# Reading a nanobody interface, one substitution at a time

The target is an HPr domain-containing protein from Bacillota.

Target sequence: MRTTKYIYLNPSDVQNFVHAAEHCDFDIDIANDRYGRYVVDAKSFLGVMGLDLRGRLAVSYNGYDEAFEQFLNSRQMAV

Starting nanobody, numbered sequentially from its first residue: QVQLVESGGGLVQAGDSLRVSCAGSGFTSSIIFLGWFRQAPGKEREFVASITSGGIIKYADSVRGRFTISRDNAESMMYLQMNSLKPEDTAVYYCAAADIRNRGASGWEELDYWGQGTQVTVSS

Every structure and every outcome described here is a model's prediction; none has been measured in a laboratory.

## Phenylalanine 33 to serine

The starting nanobody is the first template, meaning the best design so far. Its Phe33, in CDR1, packs against the target's Leu46 and Met49. Give a verdict on phenylalanine 33 to serine: tighter, looser, or same predicted binding?

Result: Looser, by a large predicted margin. The template stays as it is. The model finds no reliable placement for Ser33, so its contacts cannot be read. A likely reason is that serine is small and polar, with little to offer two greasy side chains.

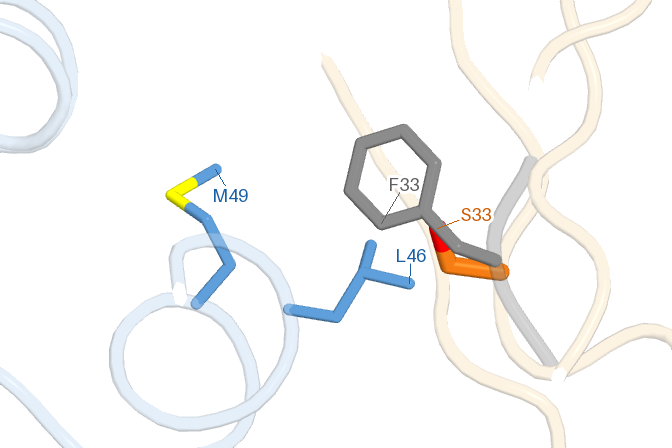
Phenylalanine 33 to serine, modelled onto the template's pose, near the target's Leu46 and Met49; the old side chain is gray, the new one orange and the target's residues blue. The close-ups each come from a single predicted structure, whose polar contacts are dashed; the text goes by what most predictions agree on, which may be fewer bonds.

## Tryptophan 108 to histidine

Trp108, in CDR3, packs on the target's Gln15 and Phe45. It also hydrogen-bonds to Gln15 twice over, through its backbone and through its side chain. Does tryptophan 108 to histidine leave predicted binding unchanged?

Result: No, predicted binding goes down, and steeply. The template is kept. No trustworthy pose emerges for His108. Histidine is smaller and more polar than tryptophan, which probably makes it a poorer partner for Phe45.

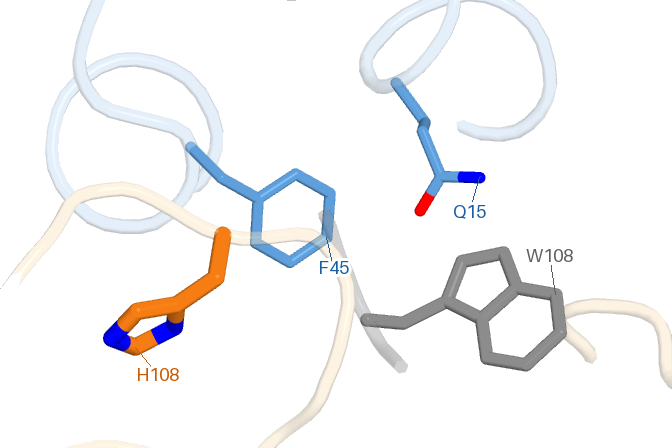
Tryptophan 108 to histidine, modelled onto the template's pose, near the target's Gln15 and Phe45.

## Glycine 54 to arginine, serine 106 to leucine, tryptophan 108 to phenylalanine

Gly54, in CDR2, has no steady contact with the target. Ser106, in CDR3, hydrogen-bonds to the target's His19 through its backbone. Trp108 makes the Gln15 and Phe45 contacts described above. True or false: with these three substitutions, the nanobody is no longer predicted to bind as well as the template.

Result: False; it is predicted to bind better, and all three substitutions are carried forward. Leu106 now packs on the target's Val18 and Glu22 while keeping the backbone bond to His19. Phe108 keeps the packing and the backbone bond to Gln15 but gives up the side-chain bond. Arg54 only grazes Tyr38, and the binder's unchanged Asn102 now packs on Leu46. The added greasy surface of leucine may help, but the three changes are not separated.

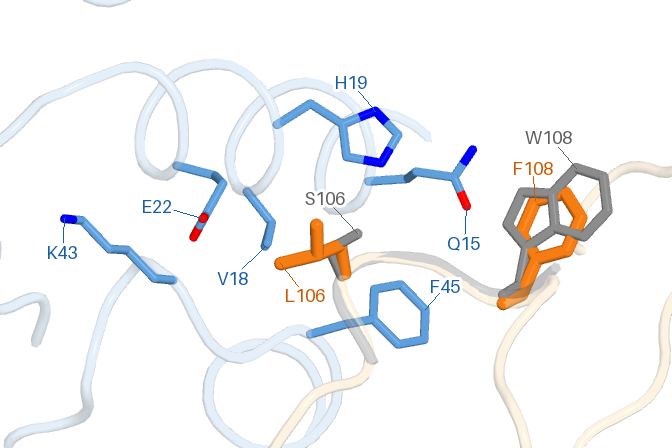
Serine 106 to leucine and tryptophan 108 to phenylalanine, with the target's Gln15, Val18, His19, Glu22, Lys43 and Phe45.

## Serine 50 to asparagine, leucine 106 to valine, glycine 107 to proline

In the new template, Ser50 of CDR2 lightly touches the target's Met49, Leu106 has the contacts just gained, and Gly107 of CDR3 brushes Gln15 and Phe45. Is this trio predicted to be harmful or helpful?

Result: Harmful, apparently, so the template stands. The nanobody settles in a different pose. Asn50 packs on the target's Met77 and its side chain bonds to the backbone of Ala78, Val106 shares a backbone-to-backbone bond with Met77, and Pro107 packs on Tyr8. Proline is rigid where glycine is flexible, which may help push the loop elsewhere, though no single change can be blamed.

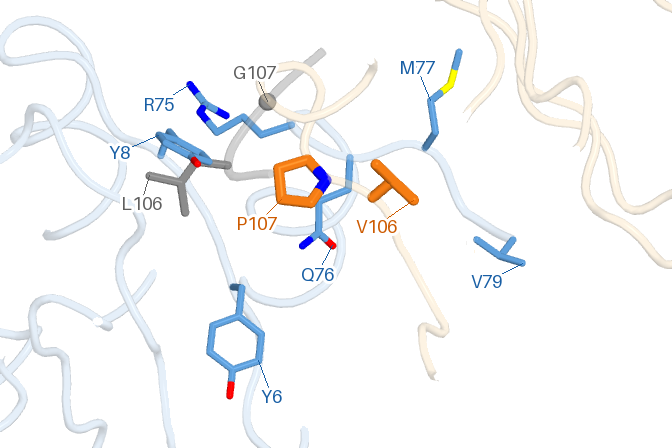
Leucine 106 to valine and glycine 107 to proline, with the old binder laid onto the new pose, near the target's Tyr6, Tyr8, Arg75, Gln76, Met77 and Val79.

## Asparagine 102 to glycine, glycine 107 to aspartate

Asn102, in CDR3, packs on the target's Leu46, and Gly107 lies lightly against Gln15 and Phe45. Give a verdict on this pair: tighter, looser, or same predicted binding?

Result: Looser, by a wide predicted margin; the template is unchanged. Neither new residue has a dependable pose. Glycine has no side chain to cover Leu46, and aspartate brings a negative charge to a region that includes the target's Glu22. Either could contribute.

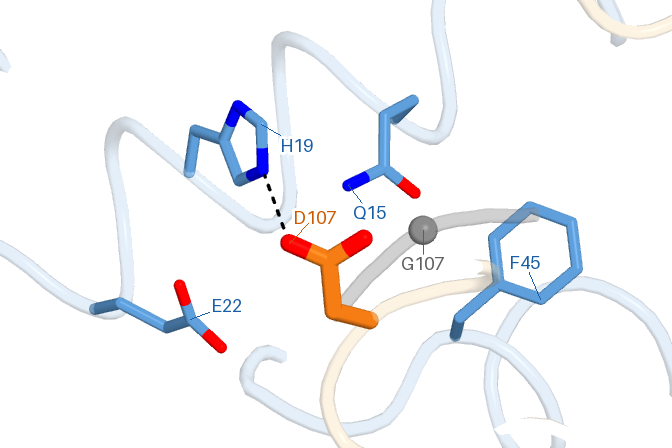
Glycine 107 to aspartate, with the target's Gln15, His19, Glu22 and Phe45.

## Glycine 107 to tyrosine, phenylalanine 108 to glutamate

Gly107 makes only its light contacts, while Phe108 packs on the target's Gln15 and Phe45 and bonds to Gln15 through its backbone. Does this pair leave predicted binding unchanged?

Result: No, predicted binding goes down a great deal, and the template remains. The model cannot place either new side chain with confidence. Glutamate's charge is probably a bad exchange for an aromatic ring beside Phe45, though the bulky Tyr107 arrives with it.

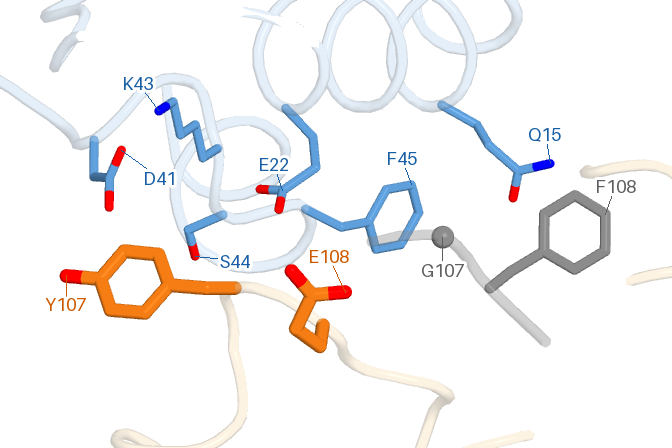
Glycine 107 to tyrosine and phenylalanine 108 to glutamate, modelled onto the template's pose, near the target's Gln15, Glu22, Asp41, Lys43, Ser44 and Phe45.

## Glycine 107 to arginine

Here position 107 changes alone, from a glycine that barely meets Gln15 and Phe45. True or false: with glycine 107 to arginine, the nanobody is no longer predicted to bind as well as the template.

Result: True, it is predicted to bind less well, and the template holds. Yet Arg107 forms a salt bridge with the target's Glu22. Elsewhere the binder's Phe37 gains packing on Phe45, Ala105 gains packing on Leu46, and Asp61 gains a backbone bond to Ser12. In exchange, Leu106 loses Val18 and its bond to His19, and Leu111 loses Phe45. The new charge pair apparently does not repay what the larger side chain disturbs.

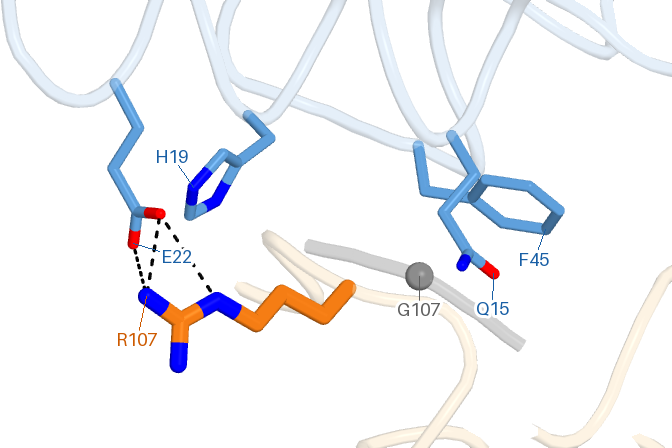
Glycine 107 to arginine, with the target's Gln15, His19, Glu22 and Phe45.

## Lysine 58 to asparagine

Lys58, in CDR2, packs on the target's Pro11, Met49 and Leu53, and its side chain bonds to the backbone of Met49 and Leu51. Is lysine 58 to asparagine predicted to be harmful or helpful?

Result: Helpful, apparently, and Asn58 joins the template. Its side chain bonds to the backbone of Met49, Leu51 and Leu53, and it still packs on Pro11 and Leu53. The binder's Ile56 gains packing on Gly50 and Asp52. There are costs: Leu106 loses its bond to His19, and the binder's Arg64 comes near the target's like-charged Arg54. A compact, uncharged polar side chain seems to suit this stretch of exposed backbone.

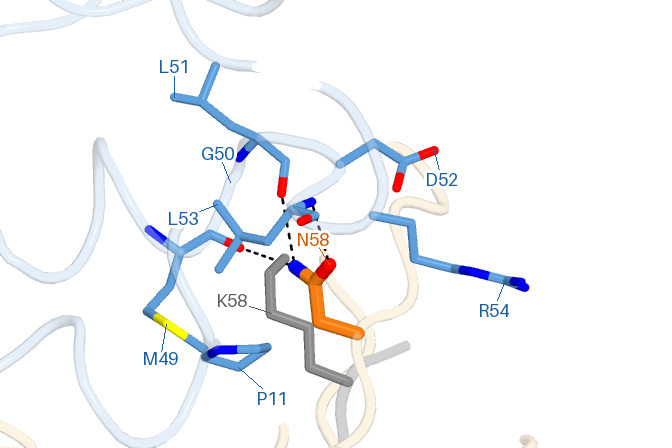
Lysine 58 to asparagine, with the target's Pro11, Met49, Gly50, Leu51, Asp52, Leu53 and Arg54.

## Leucine 106 to phenylalanine, glycine 107 to isoleucine, phenylalanine 108 to tryptophan

Leu106 now packs on the target's Val18, His19 and Glu22. Gly107 touches Gln15 and Phe45 lightly, and Phe108 packs on both and bonds to Gln15 through its backbone. Give a verdict on the trio: tighter, looser, or same predicted binding?

Result: Looser, with a large predicted loss; the template stays. Phe106 leaves its old partners for Lys43 and Ser44. Ile107 packs on Gln15, Trp108 keeps all the contacts of Phe108, and the binder's Ala105 and Leu111 both gain Leu46. Three bulkier side chains in a row may crowd the loop, but the contacts alone do not explain so large a drop.

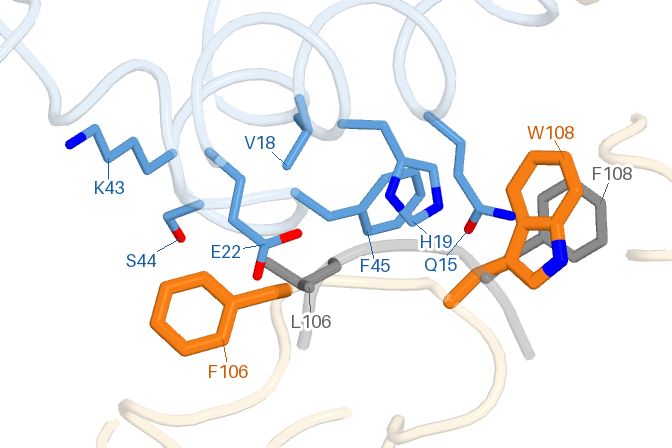
Leucine 106 to phenylalanine and phenylalanine 108 to tryptophan, with the target's Gln15, Val18, His19, Glu22, Lys43, Ser44 and Phe45.

## Isoleucine 56 to glutamate, asparagine 102 to tyrosine, glycine 107 to threonine

Ile56, in CDR2, packs on the target's Gly50, Leu51 and Asp52. Asn102 packs on Leu46, and Gly107 has its usual faint contacts. Does this trio leave predicted binding unchanged?

Result: No, predicted binding goes down sharply, and the template is retained. None of the three new residues is placed reliably. Glutamate would set a negative charge near the target's Asp52, a plausible source of repulsion, but its share of the loss is unknown.

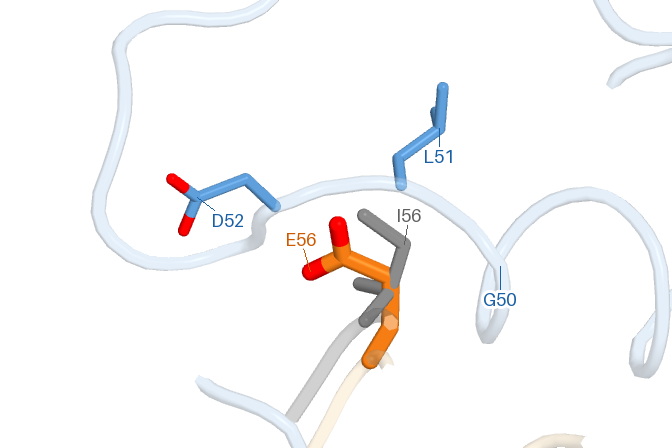
Isoleucine 56 to glutamate, with the target's Gly50, Leu51 and Asp52.

## Phenylalanine 33 to tryptophan, alanine 105 to tyrosine, phenylalanine 108 to leucine

Phe33 packs on the target's Leu46 and Met49, Ala105 of CDR3 shares a backbone-to-backbone bond with Phe45, and Phe108 packs on Gln15 and Phe45. True or false: with these substitutions, the nanobody is no longer predicted to bind as well as the template.

Result: True, it is predicted to bind far less well, so nothing is carried forward. No new side chain has a credible pose. Tyrosine is much larger than alanine and may not fit, while leucine lacks the ring of phenylalanine; the trial cannot tell these effects apart.

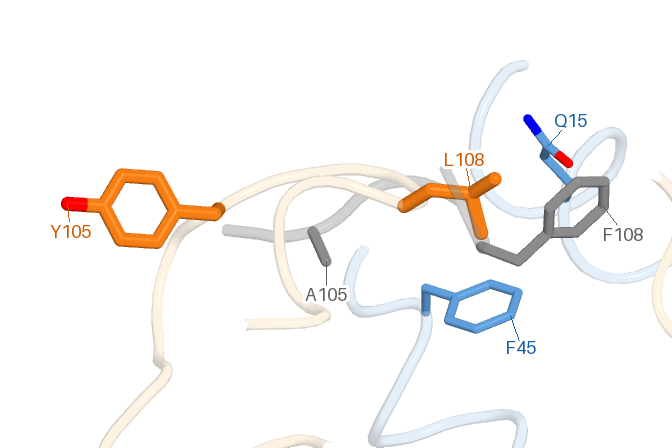
Alanine 105 to tyrosine and phenylalanine 108 to leucine, with the target's Gln15 and Phe45.

## Leucine 106 to arginine, glutamate 109 to aspartate

Leu106 packs on the target's Val18, His19 and Glu22, and Glu109, also in CDR3, just reaches Gln15. Is this pair predicted to be harmful or helpful?

Result: Helpful, apparently, and both substitutions enter the template. The contacts do not show why: Arg106 only skims Gln15, Glu22 and Phe45, and Asp109 has no steady partner. Arginine's positive charge near Glu22 may be favorable, but no salt bridge is seen.

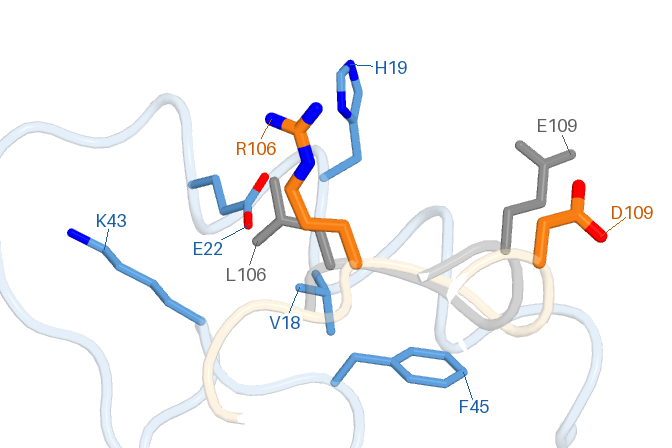
Leucine 106 to arginine and glutamate 109 to aspartate, with the target's Val18, His19, Glu22, Lys43 and Phe45.

## Phenylalanine 33 to isoleucine, tyrosine 59 to phenylalanine

Phe33 still covers the target's Leu46 and Met49, and Tyr59 of CDR2 lightly meets Pro11. Give a verdict on this pair: tighter, looser, or same predicted binding?

Result: Looser, by a large predicted step; the template is unchanged. Ile33 packs on the same two residues and Phe59 still grazes Pro11, while Ile56 loses Gly50. The lost aromatic ring at 33 may matter, but these contacts hardly account for the size of the fall.

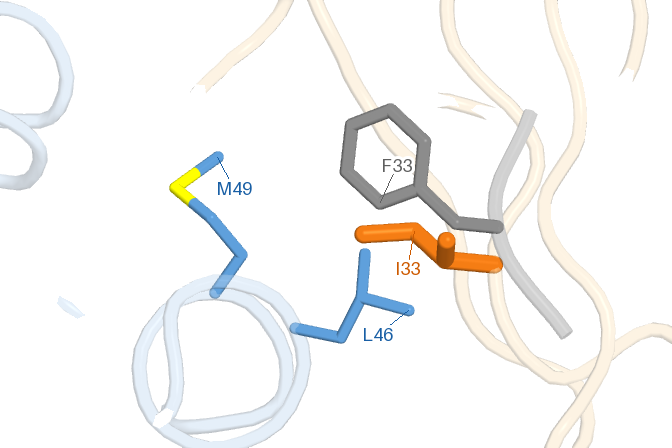
Phenylalanine 33 to isoleucine, with the target's Leu46 and Met49.

## Isoleucine 32 to alanine, arginine 106 to serine, phenylalanine 108 to tryptophan

Ile32, in CDR1, lightly touches the target's Leu46. Arg106 has its faint contacts, and Phe108 now packs on Phe45 and Met49. Does this trio leave predicted binding unchanged?

Result: No, predicted binding goes down, and the template stays. Ala32 loses steady contact. Ser106 gains a backbone bond to His19, and Trp108 keeps its packing and adds a backbone bond to Gln15. Extra hydrogen bonds evidently do not guarantee a better prediction; the smaller side chains at 32 and 106 may be part of the cost.

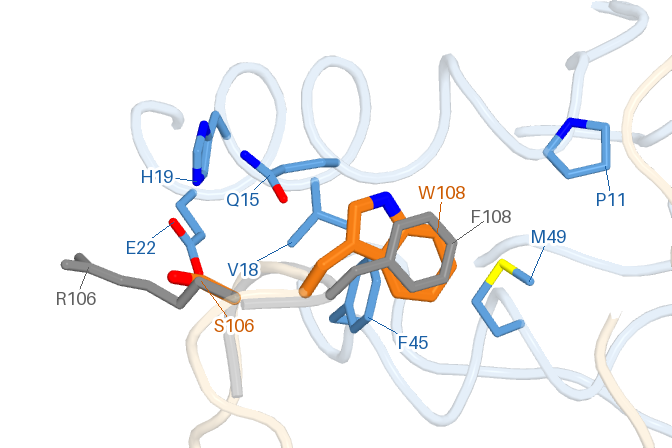
Arginine 106 to serine and phenylalanine 108 to tryptophan, with the target's Pro11, Gln15, Val18, His19, Glu22, Phe45 and Met49.

## Asparagine 58 to lysine, tyrosine 59 to tryptophan, glycine 107 to glutamate

Asn58 bonds through its side chain to the backbone of the target's Met49, Leu51 and Leu53, and packs on Leu53. Tyr59 grazes Pro11, and Gly107 brushes Gln15 and Phe45. True or false: with these substitutions, the nanobody is no longer predicted to bind as well as the template.

Result: True, it is predicted to bind much less well, and the template holds. The new side chains have no dependable placement. Restoring Lys58 undoes a change that helped on its own, which fits the loss, but the other two substitutions could contribute as well.

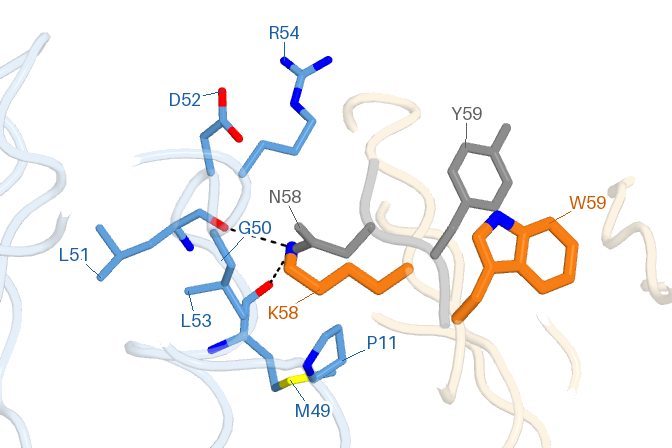
Asparagine 58 to lysine and tyrosine 59 to tryptophan, with the target's Pro11, Met49, Gly50, Leu51, Asp52, Leu53 and Arg54.

## Arginine 106 to tyrosine, glycine 107 to histidine

Both residues make only slight contacts: Arg106 with the target's Gln15, Glu22 and Phe45, and Gly107 with Gln15 and Phe45. Is this pair predicted to be harmful or helpful?

Result: Harmful, apparently, and severely so; the template remains. Tyr106 packs on Glu22 and Lys43 and bonds to Gln15 through its backbone, and His107 packs on Gln15. The binder's Ala105 and Leu111 gain contacts with Phe45 and Leu46 respectively, but Phe108 loses Met49. Two bulky rings may disturb the loop, though the contact changes do not settle it.

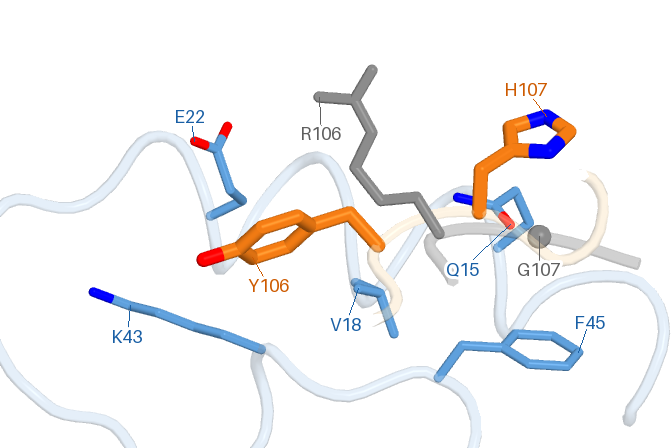
Arginine 106 to tyrosine and glycine 107 to histidine, with the target's Gln15, Val18, Glu22, Lys43 and Phe45.

## Arginine 54 to glutamine, phenylalanine 108 to tryptophan

Arg54 now hydrogen-bonds to the target's Tyr38 and packs on it, while Phe108 packs on Phe45 and Met49. Give a verdict on this pair: tighter, looser, or same predicted binding?

Result: Looser, so the template is kept. Gln54 has no steady contact. Trp108 holds its packing and gains a backbone bond to Gln15, and Arg106 gains one to His19. The shorter, uncharged glutamine probably costs the Tyr38 contact, but the tryptophan change comes with it.

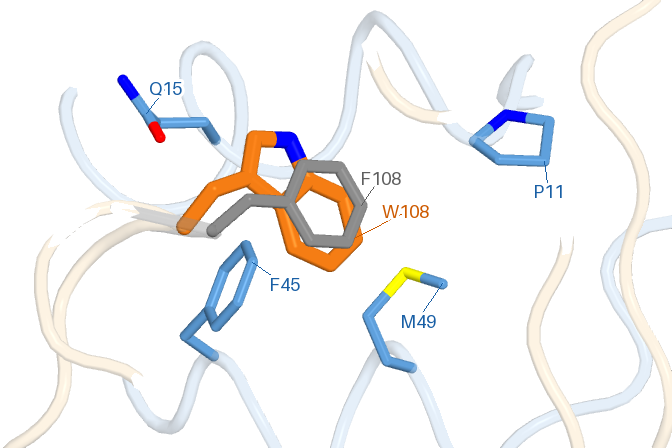
Phenylalanine 108 to tryptophan, with the target's Pro11, Gln15, Phe45 and Met49.

## The best design

The overall best is the template that emerges from leucine 106 to arginine with glutamate 109 to aspartate. Relative to the starting nanobody it carries Arg54, Asn58, Arg106, Phe108 and Asp109. It is predicted to bind far better than the start, with moderate confidence in the modelled interface.

Final nanobody: QVQLVESGGGLVQAGDSLRVSCAGSGFTSSIIFLGWFRQAPGKEREFVASITSRGIINYADSVRGRFTISRDNAESMMYLQMNSLKPEDTAVYYCAAADIRNRGARGFDELDYWGQGTQVTVSS

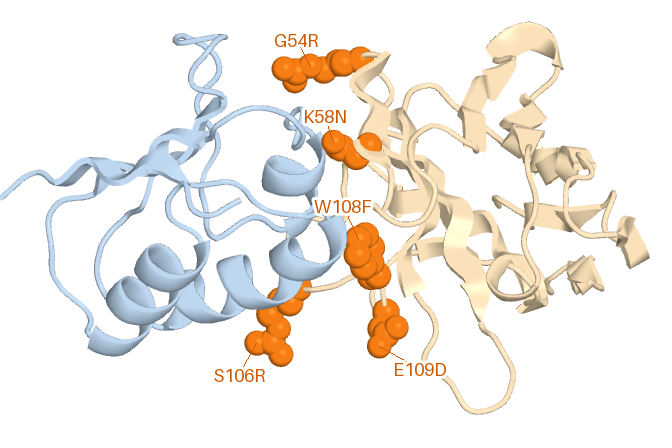
The whole final complex, with the target in pale blue, the nanobody in pale orange and the side chains that differ from the start as orange spheres.

## What this target wants from a binder

The predictions favor a greasy, aromatic core facing the target's Phe45, Leu46 and Met49. Phe33 is best left alone: serine fails there by itself, and tryptophan and isoleucine fail in company. Position 108 wants an aromatic ring. Phenylalanine is the safest choice, histidine alone is poor, and glutamate and leucine sit in losing combinations. Tryptophan served the start, but its returns all come in losing groups.

Beside that core, position 58 favors a compact, uncharged polar side chain that can bond to the target's backbone from Met49 to Leu53; asparagine beats lysine there in a direct comparison. Ile56 offers greasy cover near Asp52, where an acid looks risky. Arg54 reaches Tyr38 and appears worth keeping, though its value is never isolated.

In CDR3, Gly107 should stay small. Arginine there is worse on its own despite its salt bridge, and every other replacement tried belongs to a losing variant. Asn102 and Ala105 also look best unchanged, on less certain evidence. Position 106 is more tolerant: leucine and then arginine each arrive in improved combinations, while valine, phenylalanine, serine and tyrosine appear in weaker ones. Above all, the predictions warn against counting contacts: several variants gain new ones and are still expected to bind less well.